# Nanobody variants against a HicB family antitoxin

The target was a type II toxin-antitoxin system HicB family antitoxin.

Target sequence: MENSVVKKKPKARKPKRSKAYLFSPKVINGKDRQYVFNFPLLSVMTKENGQYMIENDMLAIIGVGRTRAEVAQDFADVFDDIYQWYNELPEDQLTPKMLRTKTILNNTIKSVIVAP

Starting nanobody, numbered sequentially rather than by an antibody scheme: QVQLQESGGGLVQPGGSLRLSCAASGFTISSYNMYWVRQAPEKGLEWVSTIRSSSGETYYKDSVKGRFTVSRDNAKNTLYLQMNSLKPEDAAQYYCARRGHWLVGPPYRGQGTQVTVSS

Predicted structure:
């Protein structure tokens, strides 16, 4: 009797879970350059409690912000930092894992447009 | 030269608390988004928390929300992670990192501090 009755504990409190949206820019802007991608850079945006996050698991990038514009720019800034860091190092100083990441970054990019 | 040094790890029972510190030198922590990431045995690095540079707004992985609090003391150039209600699944080596660099090791990600949770 009670074993079947007392499953009522919860109406699921799902509203706390964020919704996931596709975030797939073809172009992003860093500090002094623009990255144009071969294909949209498929990433996941979530929103919860007035906060946005964008995650790209392949590149291990997370952007954060309070508005869609802020999180998109933060994501772009992280991408810009990683790209410049990996491309400033000689390849013989990269571990195999770092080299794979650099290869993924470079393969996703069609062009980089640098502004003075 | 950029350096990050984590401390404050240790052994704690489930439900216990720890406070991690990350002392930074060679850069101003308030100029960068700062991150806590962790690595459990046989797992990759997992993002835990972020504090935004100028706004100081904080962000958390779902599994730690309400239990962990990231903060910073800009005068001491130090990042903190207050971890409450610790669970066995929180056991890991914890690292601090600045924007975009947690995939690499020192100096852009510290050497880490171990958190062990055992009953």
């Amino acid at each position: 009797m009670e074993n079947s009755v007392v499953k009522k504990k919860p109406k699921a409190r799902k509203p706390k879970r964020s919704k996931a949206y596709l975030f797939s820019p073809k172009v992003i802007n860093g500090k002094d350059r623009q990255y144009v991608f071969n294909f949209p850079l498929l990433s996941v945006m979530t929103k919860e409690n007035g906060q946005y996050m964008i995650e790209n698991d392949m590149l291990a990038i997370i952007g954060v912000g309070r508005t869609r514009a802020e999180v998109a720019q933060d994501f772009a800034d992280v991408f810009d930092d990683i790209y410049q860091w990996y491309n400033e190092l000689p390849e013989d100083q990269l571990t195999p894992k770092m080299l794979r990441t650099k290869t993924i970054l470079n393969n996703t990019i069609k062009s980089v447009i640098v502004a003075p | 030269q950029v350096q990050l040094q984590e401390s404050g790890g240790g052994l704690v029972q489930p439900g216990g608390s720890l406070r991690l510190s990350c002392a930074a030198s060679g850069f101003t922590i308030s100029s960068y988004n700062m991150y806590w990431v962790r690595q459990a045995p046989e797992k990759g690095l997992e993002w835990v928390s972020t504090i935004r540079s100028s706004s100081g707004e904080t962000y958390y992985k779902d599994s730690v929300k309400g239990r962990f609090t990231v903060s910073r003391d800009n005068a001491k150039n130090t990042l903190y992670l207050q971890m409450n209600s610790l669970k066995p699944e929180d056991a890991a080596q914890y690292y601090c990192a600045r924007r975009g660099h947690w995939l690499v090791g020192p100096p852009y990600r510290g050497q880490g501090t171990q958190v062990t949770v055992s009953s």

All structures were computed, and effects on binding were inferred from the modelled interfaces rather than measured.

## 1. Y59H

The CDR2 change Y59H gave a poorer predicted binder than the starting design. Binder Tyr59 had rested against target Gln51, Met53, Val64 and Gly65 and hydrogen-bonded to the Gly65 backbone. With histidine there, the nanobody could not be placed reliably. The smaller, more polar ring probably could not cover this strand surface and still reach the backbone.

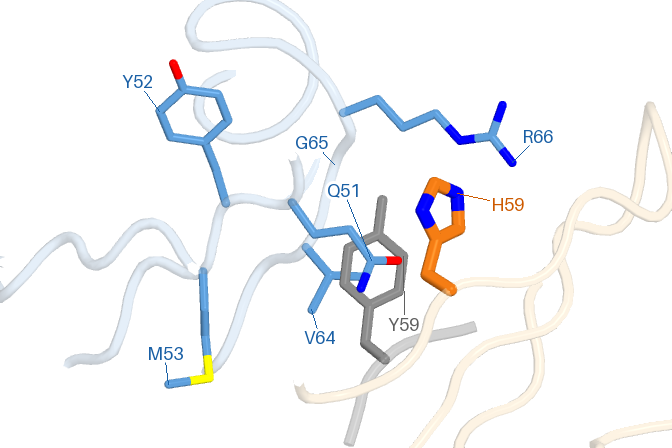
Y59H, with the old side chain in gray, the new one in orange, and target residues including Gln51, Met53, Val64 and Gly65 in blue. Here and below, any dashes link polar atoms that lie close in one sampled model; a bond that most other predictions lack is treated as absent in the text.

## 2. N33K

N33K, in CDR1, left the predicted stability of the complex about the same. The hydrogen bond from binder Asn33 to target Asp74 became a salt bridge, while binder Tyr35 met target Ile62 and binder Lys61 paired with target Glu55. In exchange, binder Arg52 lost its Asp74 salt bridge and Val64 packing, and Tyr59 lost its bond to the target backbone. Lysine may simply have displaced Arg52 from the same carboxylate. The change was not kept.

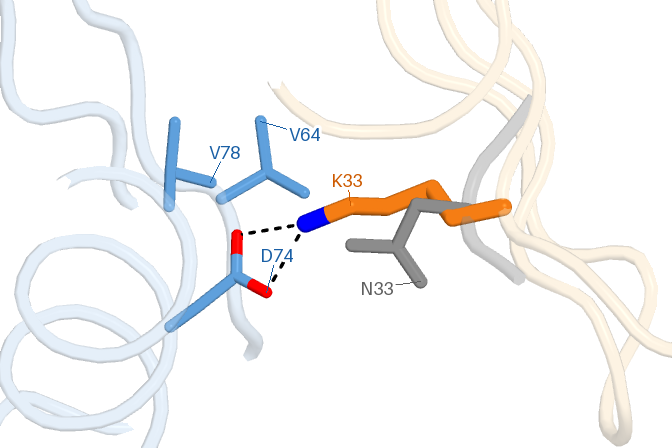
N33K beside target Val64, Asp74 and Val78.

## 3. V104F

In CDR3, V104F was predicted to destabilize the complex. Binder Val104 had nestled against Trp85, Tyr86 and Met98 on the target's helices, whereas the mutant had no dependable binding geometry. Both side chains are hydrophobic, so the greater bulk of phenylalanine was the likelier problem.

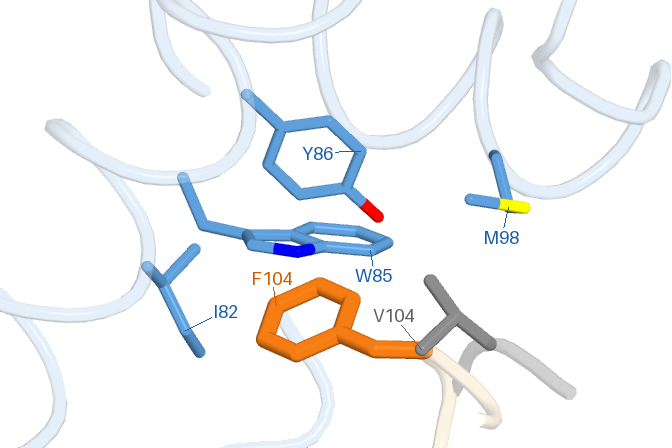
V104F with target Ile82, Trp85, Tyr86 and Met98.

## 4. R99Y

The CDR3 mutant R99Y was a poorer predicted binder. Binder Arg99 had formed a salt bridge with target Asp81; tyrosine lay against Asp81 and Ile82 but offered no complementary charge. The nanobody shifted, and CDR2 lost the packing of Arg52 on target Val64 and the hydrogen bonds from Thr58 to target Gln51 and Tyr59 to target Gly65. The charge pair may therefore have helped to position the whole binder.

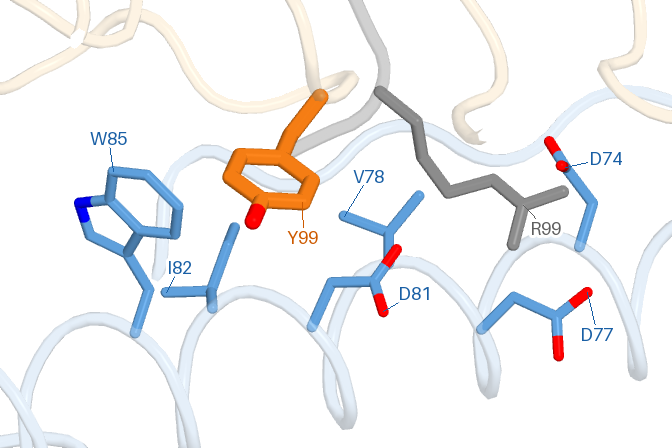
R99Y near target Asp77, Asp81, Ile82 and Trp85.

## 5. E57D

E57D, in CDR2, was predicted to stabilize the complex, and this mutant became the working design. Binder Asp57 kept glutamate's packing and salt bridge with target Arg66 but gave up its hydrogen bond to Gln51, and binder Arg52 no longer leaned on target Val64. In CDR3, Gly100 gained a backbone-to-backbone hydrogen bond with target Ile62, and His101 bonded to the backbones of target Leu59 and Ala60. The shorter acid may have let the nanobody settle in a way that engaged this other loop.

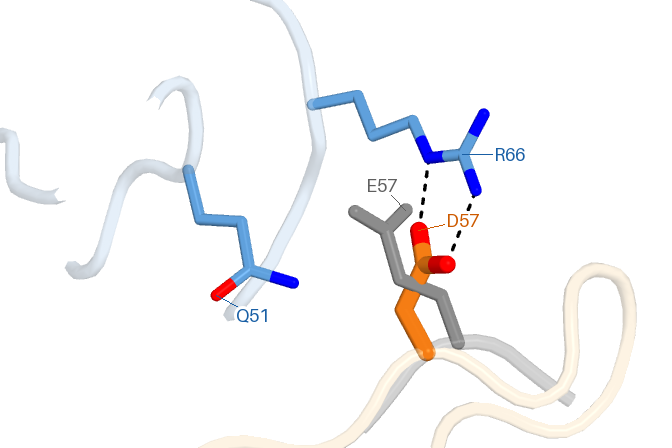
E57D with target Gln51 and Arg66.

## 6. D57Q and Y59S

Combining D57Q and Y59S in CDR2 produced a much poorer predicted binder than the working design. No reliable arrangement of the complex emerged. Glutamine lacked the charge that had paired binder Asp57 with target Arg66, and serine lacked the ring that had covered target Gln51, Met53, Val64 and Gly65. Either loss could have been responsible.

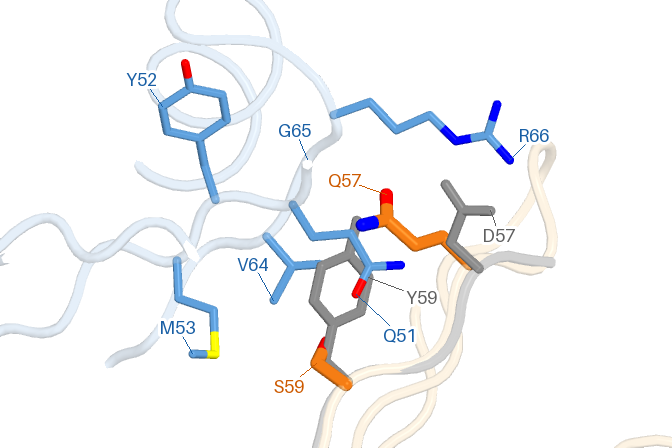
D57Q and Y59S, with the mutant laid onto the earlier design's pose, near target Gln51, Met53, Val64, Gly65 and Arg66.

## 7. N33Y

The CDR1 change N33Y was predicted to destabilize the complex severely. Binder Asn33 had hydrogen-bonded to target Asp74, and with tyrosine the nanobody's position became uncertain. Since flexible lysine had been tolerated in the starting design, the rigid ring seemed more to blame than length alone.

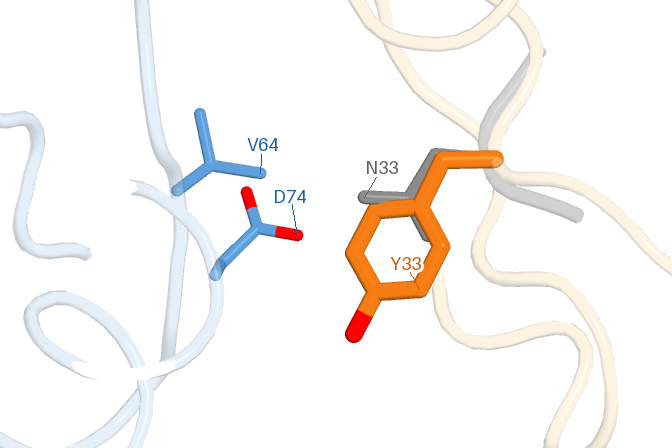
N33Y beside target Val64 and Asp74.

## 8. G105L

With G105L in CDR3, the nanobody was a better predicted binder, and the change joined E57D in the working design. Binder Gly105 had made no consistent contact with the target. Leucine reached target Trp85 and Met98, and binder Leu103 also came to lie against Met98. An aliphatic side chain suited these nonpolar helical residues and probably buried surface that glycine could not.

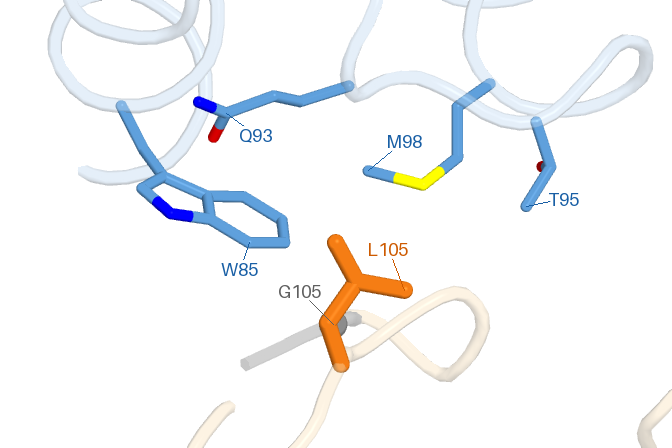
G105L with target Trp85, Gln93, Thr95 and Met98.

## 9. R99M and H101R

The paired CDR3 changes R99M and H101R were predicted to destabilize the complex greatly. Binder Arg99 had paired with target Asp81 and rested on Trp85. Binder His101 had sat among target Ala60, Ile61, Ile82, Trp85 and Tyr86, hydrogen-bonding to Tyr86 and to the Leu59 and Ala60 backbones. The mutant could not be positioned with confidence. Methionine removed a charge, and arginine was plausibly too long for the histidine site, but their effects could not be separated.

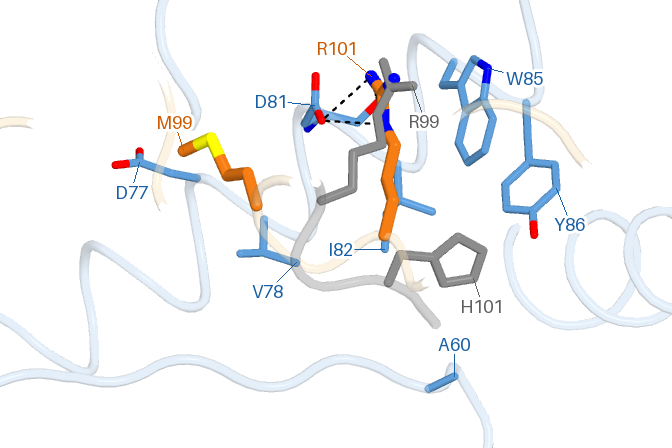
R99M and H101R near target Ala60, Asp81, Ile82, Trp85 and Tyr86.

## 10. R52I and R99I

A far poorer predicted binder resulted from R52I in CDR2 together with R99I in CDR3. Binder Arg52 had formed salt bridges with target Glu70 and Asp74 and a hydrogen bond to the Val64 backbone, while Arg99 had engaged target Asp81 and Trp85. The mutant had no well-defined placement. Short, nonpolar side chains presumably left this acidic helical surface without partners, although the share of each change was unknown.

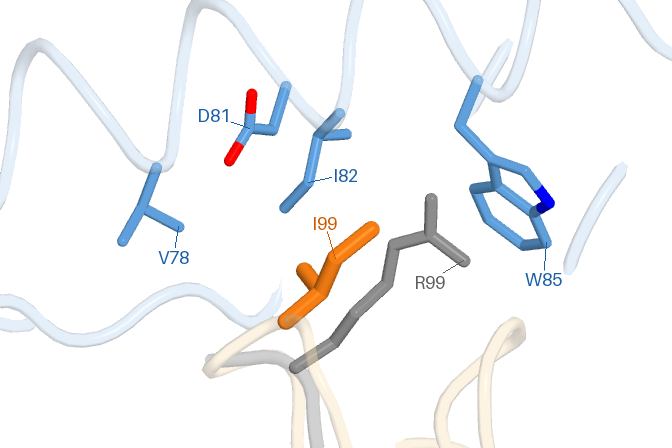
R99I with target Val78, Asp81, Ile82 and Trp85.

## 11. G100N

G100N, in CDR3, made the nanobody a much poorer predicted binder. Binder Gly100 had paired backbone to backbone with target Ile62. Asparagine still hydrogen-bonded to that backbone and touched Ile62 and Val78, but binder His101 lost its bonds to target Leu59 and Ala60, and binder Tyr35 left Ile62. Making room for a side chain apparently disturbed neighbouring contacts that mattered more than those gained.

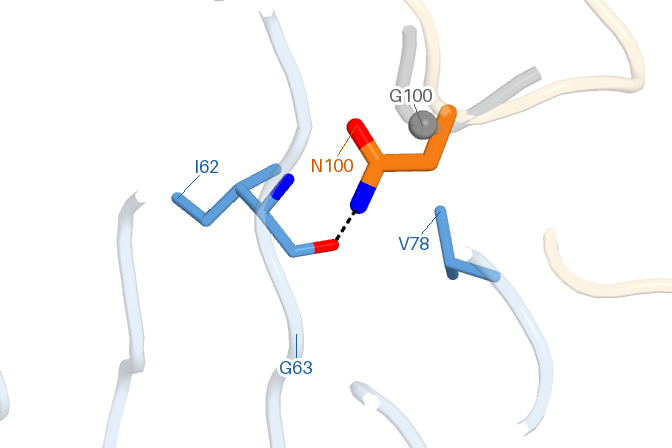
G100N beside target Ile62, Gly63 and Val78.

## 12. R52T and W102P

Together, R52T in CDR2 and W102P in CDR3 were predicted to destabilize the complex sharply. The modelled placement was unreliable. Threonine could not reproduce the salt bridges from binder Arg52 to target Glu70 and Asp74. Binder Trp102 had covered target Ala60, Ile61 and Ile62 and shared a backbone hydrogen bond with Ala60. Proline, which is small and lacks an amide hydrogen, probably suited that role badly, though neither change was tested alone.

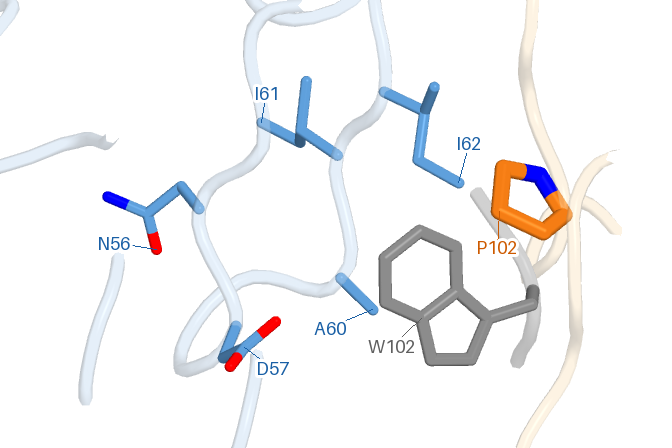
W102P with target Asn56, Asp57, Ala60, Ile61 and Ile62.

## 13. Y59F and R99E

The mutant carrying Y59F in CDR2 and R99E in CDR3 was a far poorer predicted binder. It sat differently on the target. Binder Phe59 still touched target Gln51, Val64 and Gly65, but lost Met53 and, lacking a hydroxyl, the Gly65 hydrogen bond. Binder Glu99 lost arginine's contacts with target Asp81 and Trp85 and lay near target Asp77. Repulsion between the acids was a plausible cause, but the missing hydroxyl may also have contributed.

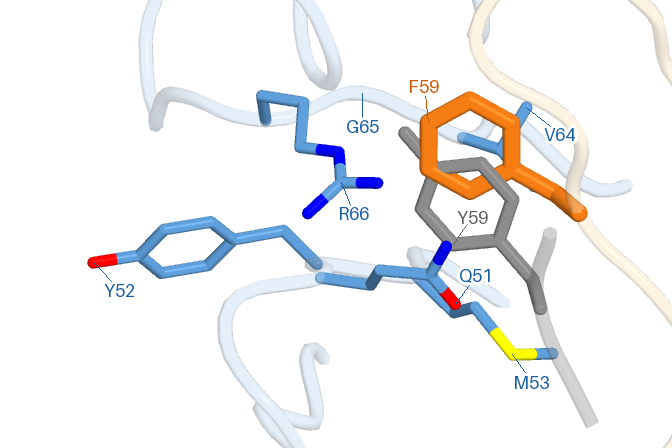
Y59F near target Gln51, Met53, Val64 and Gly65.

## 14. H101L

The CDR3 change H101L was predicted to destabilize the complex strongly. Binder His101 had linked the backbone of target Leu59 and Ala60 with the helical residues Ile82, Trp85 and Tyr86, whereas leucine made no lasting contact. Binder Gly100 and Tyr35 both lost their interactions with target Ile62, and binder Arg99 left Trp85 and gained a salt bridge to target Asp77. The site seemed to require a compact, hydrogen-bonding side chain despite its hydrophobic lining.

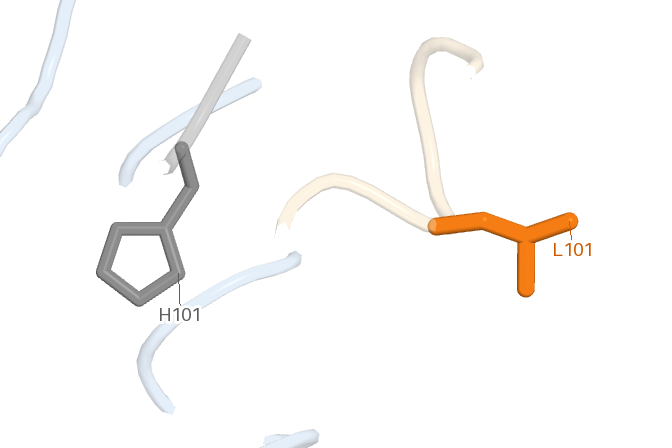
H101L, with the old binder laid onto the new pose and no target residue close enough to be drawn.

## 15. T50V and R52K

The CDR2 changes T50V and R52K yielded a better predicted binder, and both entered the working design. Binder Val50 lay against target Val64 as threonine had, with a methyl group in place of the hydroxyl. Binder Lys52 kept the salt bridges to target Glu70 and Asp74 and traded arginine's hydrogen bond to the Val64 backbone for packing against that residue. Target Glu55 gained a hydrogen bond from framework Trp47 and a salt bridge from framework Lys61, and binder Trp102 reached target Asp57. A less polar setting for Val64, with the charge preserved, may explain the gain, but neither change could be credited alone.

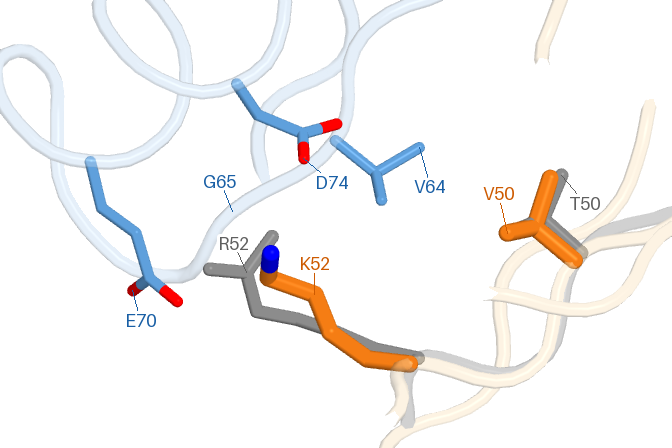
T50V and R52K with target Val64, Gly65, Glu70 and Asp74.

## 16. W102F

W102F, in CDR3, was predicted to destabilize the complex and was not retained. Phenylalanine preserved the backbone hydrogen bond with target Ala60 and the packing against Ala60, Ile61 and Ile62, but lost tryptophan's contact with target Asp57. The larger indole ring probably covered this surface more fully.

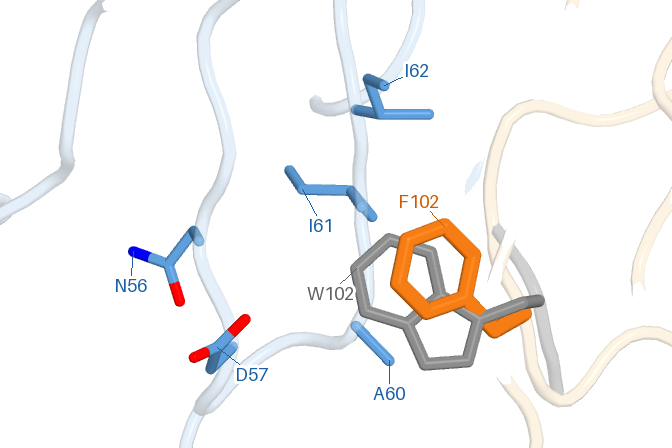
W102F beside target Asn56, Asp57, Ala60, Ile61 and Ile62.

## The best design and what the predictions favored

The best design carried T50V, R52K, E57D and G105L and was a far better predicted binder than the starting nanobody, with a confidently modelled interface.

Final sequence: QVQLQESGGGLVQPGGSLRLSCAASGFTISSYNMYWVRQAPEKGLEWVSVIKSSSGDTYYKDSVKGRFTVSRDNAKNTLYLQMNSLKPEDAAQYYCARRGHWLVLPPYRGQGTQVTVSS

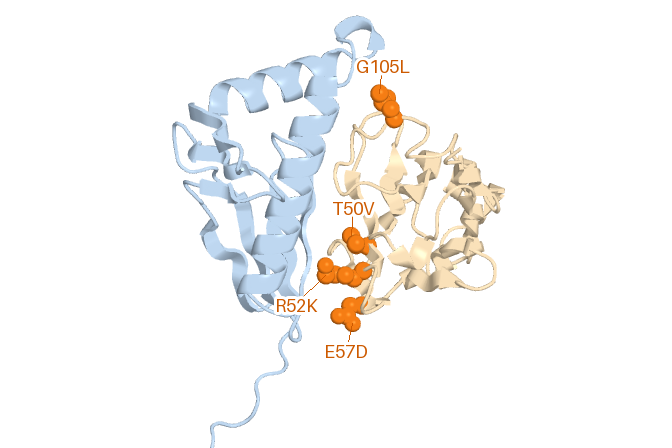
The whole final complex, with the target in pale blue, the binder in pale orange and the side chains that differ from the start as orange spheres.

Along the target's strands, the predictions favored backbone hydrogen bonding combined with aromatic cover. In CDR3, this meant no side chain at position 100, a compact hydrogen-bonding histidine at 101 and a broad tryptophan at 102, all engaging target Leu59 to Ile62. Binder Tyr35, Trp47, Val50 and Tyr59 covered the patch formed by target Met53, Ile62 and Val64. On the helices, target Trp85 and Met98 were best served by aliphatic side chains, with binder Leu105 on both and Leu103 on Met98.

The predictions also favored complementary charges: binder Lys52 against target Glu70 and Asp74, binder Arg99 against target Asp81, and a short acid at binder position 57 against target Arg66. They disfavored the aromatic replacements tried at binder positions 33, 99 and 104, smaller rings at 59 and 102, and the substitutions of Gly100 and His101. Every mutant that removed the charge at 52, 57 or 99 was a poorer predicted binder, although most of these carried a second change.